Interviewer: The binder covers a surface of chicken angiogenin made of several strands, nearby loops, part of a helix and the N-terminal tail.

The target is: YGVPTYQDFLRTHVDFPKTSFPNIAAYCNVMMVRRGINVHGRCKSLNTFVHTDPRNLNTLCINQPNRALRTTQQQLPVTDCKLIRSHPTCSYTGNQFNHRVRVGCWGGLPVHLDGTFP

The starting minibinder is: MISEKERERIINELEERAYNLFPESRGSKKIIKAVEEYRKSGDLELFLKRLKEAKNFIQDLPWENSVAEKRKKLLA

This is the structural model for those sequences.
Amino acid sequence: YGVPTYQDFLRTHVDFPKTSFPNIAAYCNVMMVRRGINVHGRCKSLNTFVHTDPRNLNTLCINQPNRALRTTQQQLPVTDCKLIRSHPTCSYTGNQFNHRVRVGCWGGLPVHLDGTFP
Amino acid sequence: MISEKERERIINELEERAYNLFPESRGSKKIIKAVEEYRKSGDLELFLKRLKEAKNFIQDLPWENSVAEKRKKLLA
């Protein structure tokens, strides 16, 4: 197990422009599979998707040391997907917020999502 | 049932990874604190509870999986 990568961060935590679904539960149920987060036999209990141009997150990490935690000044649209049932398939509830986003930096890029805050 | 030596190895690995990735992250801070509490108290059941709580703050898929797997080994 190594340091998380920028490509994995983008795949699991950035969805921009936001993919359209009829409702937030449909969004979560499909996106957790489509982004390779829920693979055969596994349901991740919580995942956040940030709906911003990745460049807005990348700039947080310019000239930052490895392991730095950086928070956006602005609030960004996010979707929190929370697991409510694992059987027969992974099923989610979702909540949308405009929240500030905290990321972890490595090699000058965001590789870790730490959390979101009002 | 795992041996005391194997338990200590797993706990040391959890602490090491929390320090080596993002020690100031919400999940890592909770793991580091849980390990410190365990080393003082010897209370394995409380430690397992703290690991379960810490997982709720870990959004990195590989890190969350690693913590969950290690917790499972400690329960066995």

How do they meet?

Designer: All structures and binding outcomes here are computed, not measured. Binder Phe22 lies against target Arg67, Gly104, Cys105, Val111 and His112, while binder Gln59 hydrogen-bonds to target His13, Lys44 and Thr48.

Interviewer: In Y19K+P62S, the binder's original Tyr19 grazes target Arg67, and its Pro62 rests on target Tyr1. Might this mutant be expected to bind more poorly?

Designer: No, it is predicted to bind far better, and both mutations carry forward. Neither new residue holds a steady target contact, though binder Leu21 gains target Trp106. Removing proline may relax the backbone, but the contacts leave the gain largely unexplained.

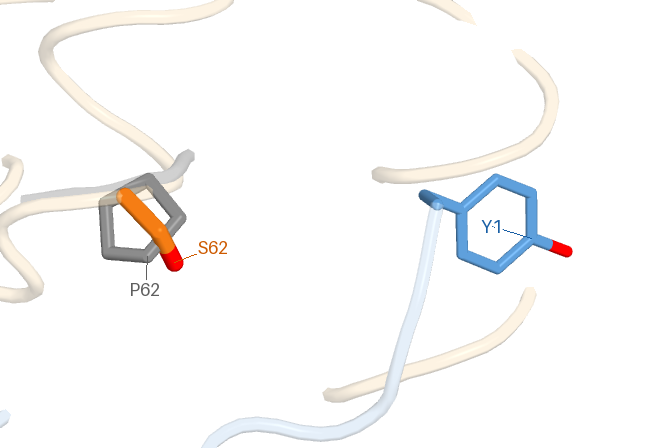
P62S beside target Tyr1, with the old side chain gray, the new one orange and target residues blue. In every panel, a dashed line is a polar contact in that particular model; only those that persist from model to model count as bonds in the text.

Interviewer: R17E+E64Y replaces Arg17, against target Tyr1, and Glu64, against target Lys44. Should it count as gaining binding?

Designer: Yes, modelled binding improves, making this the best design so far. Glu17 still meets Tyr1. Tyr64 keeps Lys44 and adds packing and hydrogen bonds with target Ser45, which also bonds to binder Asn56. Tyrosine's ring and hydroxyl plausibly suit this loop, though either mutation could contribute.

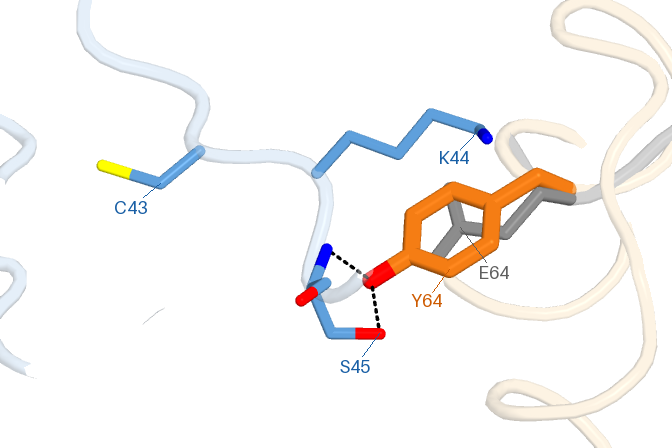
E64Y with target Cys43, Lys44 and Ser45.

Interviewer: Binder Leu21 touches target Tyr1 and Val3, its backbone bonding to target Arg67. Binder Ser66 also touches Tyr1. Does L21Y+S66V make the binder stick better?

Designer: No, predicted binding is worse than for the best design so far. Tyr21 moves to target Pro4 and His112, binder Asp60 loses its hold on that histidine, and Val66 only brushes Tyr1. The larger ring may compete with Asp60.

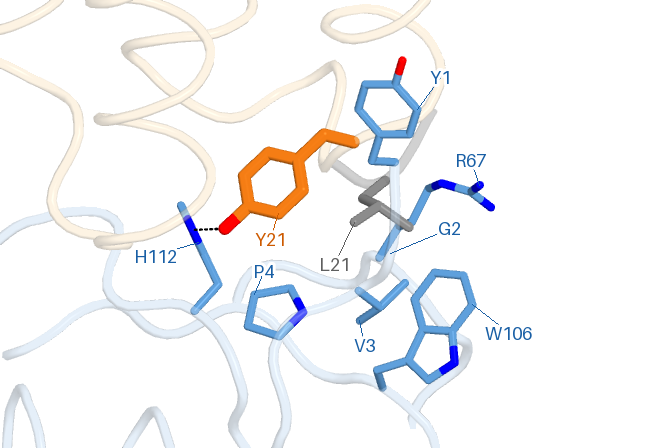
L21Y among target Val3, Pro4, Arg67 and His112.

Interviewer: S25A+S62G changes two serines: Ser25 skims target Leu69, His112 and Asp114, and Ser62 skims target Tyr1 and Gly2. Is poorer binding expected?

Designer: No, slightly better binding is expected, so both mutations stay. Ala25 skims the same residues, and Gly62 only Tyr1. Contacts do not explain this small gain.

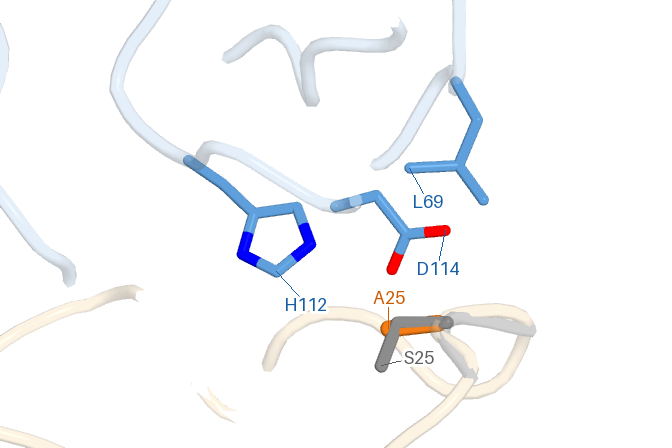
S25A near target Leu69, His112 and Asp114.

Interviewer: Binder Arg26 hydrogen-bonds to target Asp114 near the target's positive Arg102, while binder Ile58 hardly reaches target Lys44. Is R26K+I58Q a gain-of-binding mutant?

Designer: No, it loses binding in the prediction. Gln58 adds a backbone bond to Lys44, but Lys26 drops the bond to Asp114's backbone. Lysine may retain the repulsion from Arg102 with less hydrogen bonding to offset it.

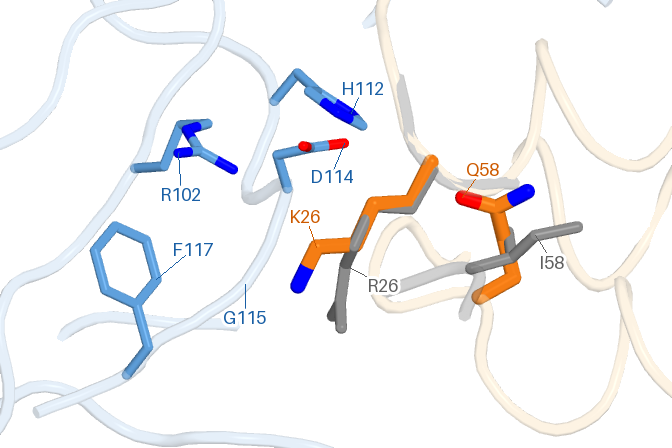
R26K+I58Q, with target Arg102, His112 and Asp114 drawn.

Interviewer: L21I+W63Y alters Leu21, on target Tyr1, Val3 and Arg67, and Trp63, on target Tyr1 and His112. Does it tighten binding?

Designer: No, computed binding weakens. Ile21 touches target Tyr1 and Pro4 but loses Val3 and Arg67, and Tyr63 has no lasting contact. Branching near the backbone and a smaller ring could each spoil the fit.

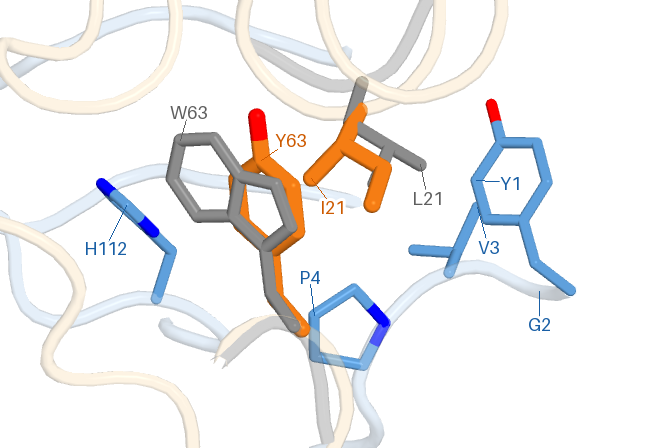
L21I+W63Y beside target Tyr1, Val3, Pro4 and His112.

Interviewer: F22Q+R26K replaces Phe22, in the target patch around Val111, and Arg26, bonded to target Asp114. Might binding suffer?

Designer: Yes, poorer binding is expected. Gln22 bonds to target Arg67's backbone and touches target Leu69, giving up the ring's broad packing, while Lys26 scarcely reaches Asp114. The patch probably prefers a nonpolar ring, though both mutations may cost something.

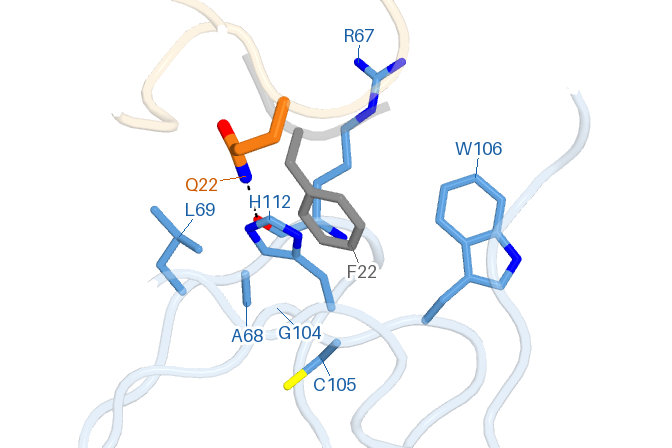
F22Q among target Arg67, Leu69, Gly104, Cys105 and His112.

Interviewer: Binder Pro23 grazes target Arg67, and binder Asp60 hydrogen-bonds to target His112 and Leu113. Should P23Y+D60H be considered a gain?

Designer: No, predicted binding is far worse. The binder cannot be placed reliably, so contacts offer no explanation. Lost proline rigidity or crowding by the larger residues are only possibilities.

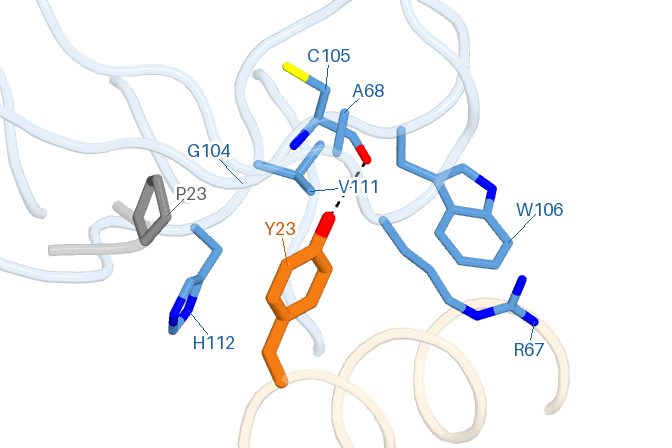
P23Y near target Arg67, Trp106 and His112, with the old binder laid onto the new pose.

Interviewer: D60T+S66I changes that same Asp60, along with Ser66 on target Tyr1. Does the binder hold on better?

Designer: No, modelled binding stays roughly where it was, so neither mutation is kept. Thr60 preserves the bonds to target His112 and Leu113, and Ile66 still meets Tyr1. A small polar residue seems sufficient at binder position 60, even without charge.

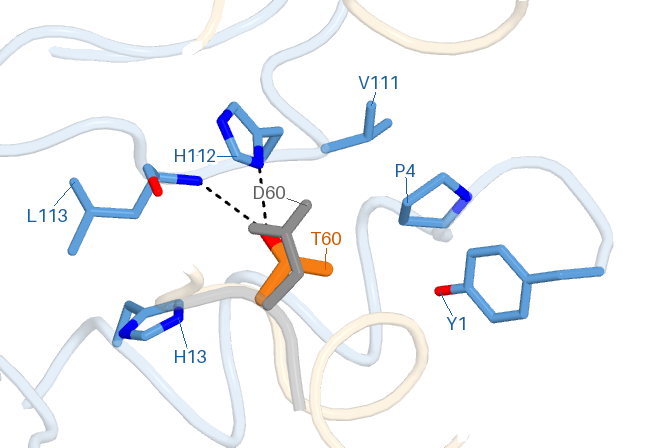
D60T with target Pro4, His112 and Leu113.

Interviewer: In N65Y+S66G, the outgoing Asn65 brushes target Arg42, and Ser66 rests on target Tyr1. Would you expect weaker binding?

Designer: No, similar binding is expected, and the best design so far stands. Tyr65 lies against target Arg42 and Lys44 and bonds to the backbones of target Ile37 and Lys44, while Gly66 leaves Tyr1. The effects may cancel, or both may be minor.

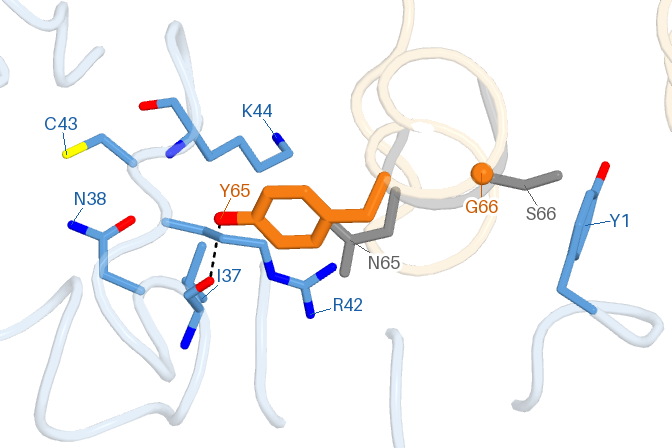
N65Y+S66G with target Tyr1, Ile37, Arg42 and Lys44.

Interviewer: Binder Glu17 now only skims target Tyr1, while binder Leu21 meets target Tyr1, Val3 and Arg67. Does E17Y+L21M count as a gain?

Designer: No, it is neutral in the prediction and is not kept. Tyr17 rests on Tyr1 and bonds to target Gly2. Met21 retains Val3 and Arg67 and reaches target Trp106, suggesting that flexible, nonpolar methionine can stand in for leucine.

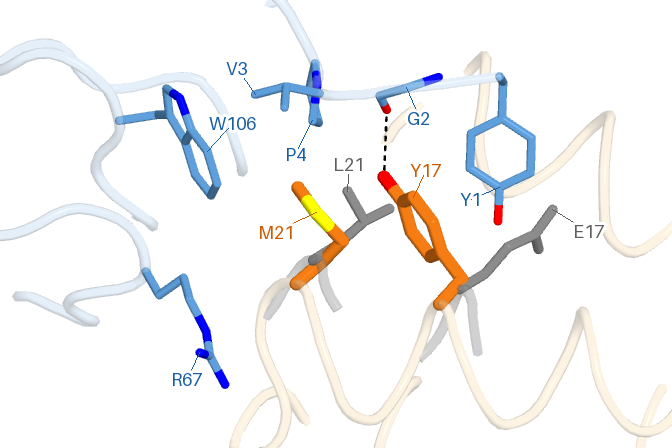
E17Y+L21M among target Tyr1, Gly2, Val3, Arg67 and Trp106.

Interviewer: Y64W+S66I replaces Tyr64, on target Lys44 and Ser45, and Ser66, on target Tyr1. Does this mutant stick better?

Designer: No, computed binding is worse. Trp64 lies against target Arg42 and Lys44 without either hydrogen bond to Ser45, and Ile66 has no steady partner. Since S66I also appears in a neutral mutant, losing tyrosine is the likelier cause.

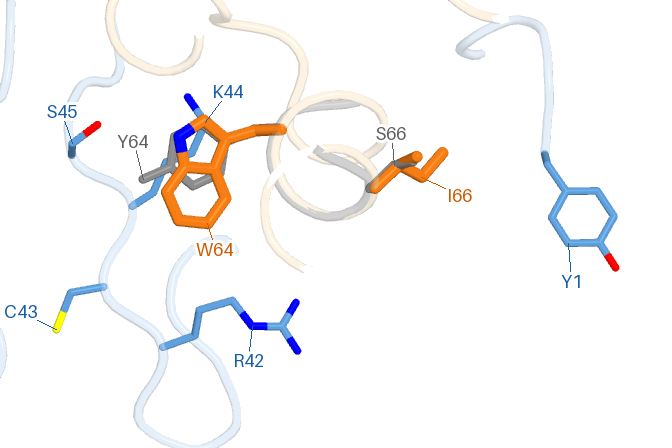
Y64W+S66I beside target Tyr1, Arg42, Lys44 and Ser45.

Interviewer: Binder Gln59 bonds to target His13, Lys44 and Thr48, and binder Leu61 nestles against target Thr12, Ile37 and Lys44. Might Q59N+L61S bind more poorly?

Designer: Yes, far poorer binding is predicted. Asn59 keeps glutamine's contacts, but Ser61 hardly reaches leucine's partners. Lost nonpolar packing is a plausible cause, though the shorter amide may also fit less well.

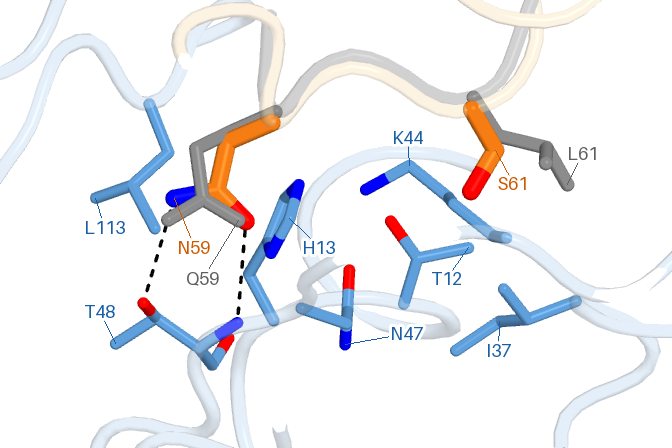
Q59N+L61S among target Thr12, His13, Ile37, Lys44 and Thr48.

Interviewer: Q59N+G62D changes that glutamine again, along with Gly62, which grazes target Tyr1. Should it be considered a gain?

Designer: No, the modelled loss is large. Asn59 loses the bond to target Thr48's side chain, and Asp62 sits near target Asp8, where like charges probably repel. Both Q59N mutants fare badly, but neither isolates that mutation.

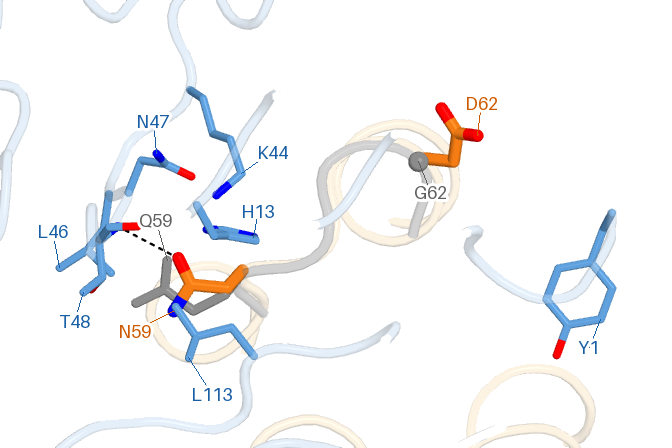
Q59N+G62D with target Tyr1, His13, Lys44 and Thr48.

Interviewer: Binder Glu17 skims target Tyr1, and binder Asn20 makes a backbone bond to target Arg67. Does E17M+N20E improve the grip?

Designer: No, predicted binding is far worse. Met17 settles on Tyr1 and Glu20 keeps the bond, but the binder shifts. Its Leu21, Phe22 and Gln59 lose interactions with target Val3, His112 and His13, respectively. That disturbance may outweigh the new packing.

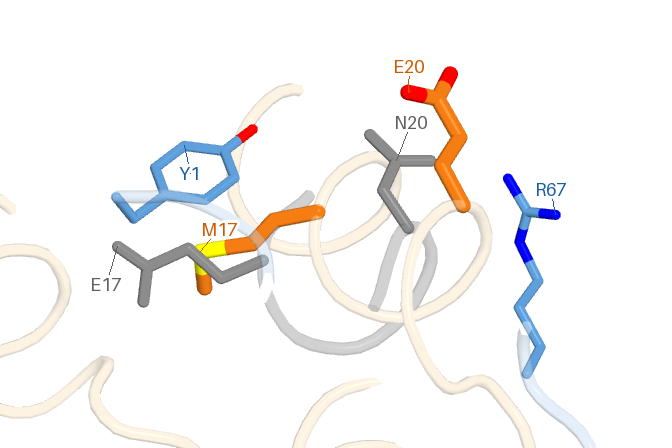
E17M+N20E beside target Tyr1 and Arg67.

Interviewer: Which design comes out best overall?

Designer: The one carrying R17E+Y19K+S25A+P62G+E64Y relative to the start. It is predicted to bind far better than the starting design, with a confidently modelled interface.

Its sequence is: MISEKERERIINELEEEAKNLFPEARGSKKIIKAVEEYRKSGDLELFLKRLKEAKNFIQDLGWYNSVAEKRKKLLA

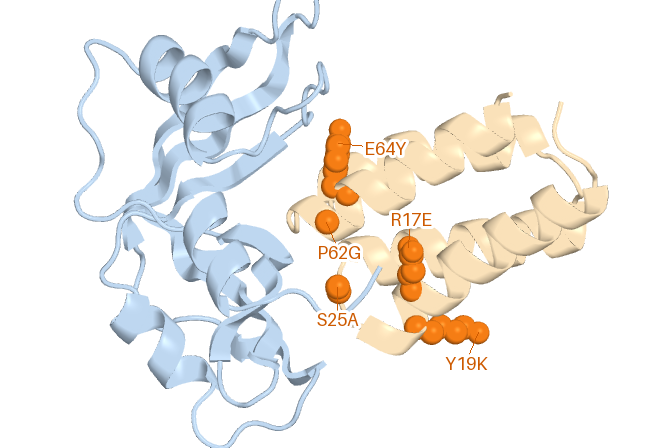
The final complex, with the target pale blue, the binder pale orange and side chains that differ from the start as orange spheres.

Interviewer: What does this target want from a binder?

Designer: The predictions favor nonpolar packing supported by hydrogen bonds, although paired mutations make each preference an inference. For packing, they favor binder Phe22 on the strands around target Val111, leucine or methionine at 21 against target Val3, binder Leu61 against target Ile37, and binder Trp63 against target Tyr1 and His112.

For hydrogen bonds, they favor binder Arg26 at target Asp114, binder Gln59 at target Thr48, aspartate or threonine at 60 for target His112, and binder Tyr64 at target Ser45. Binder position 62 appears to suit a small, uncharged residue such as glycine or serine.

On the binder, they argue against tyrosine or isoleucine at 21, polar replacements at 22 or 61, lysine at 26, a shorter amide at 59, negative charge at 62 and tryptophan at 64, as well as the pairs P23Y+D60H and E17M+N20E.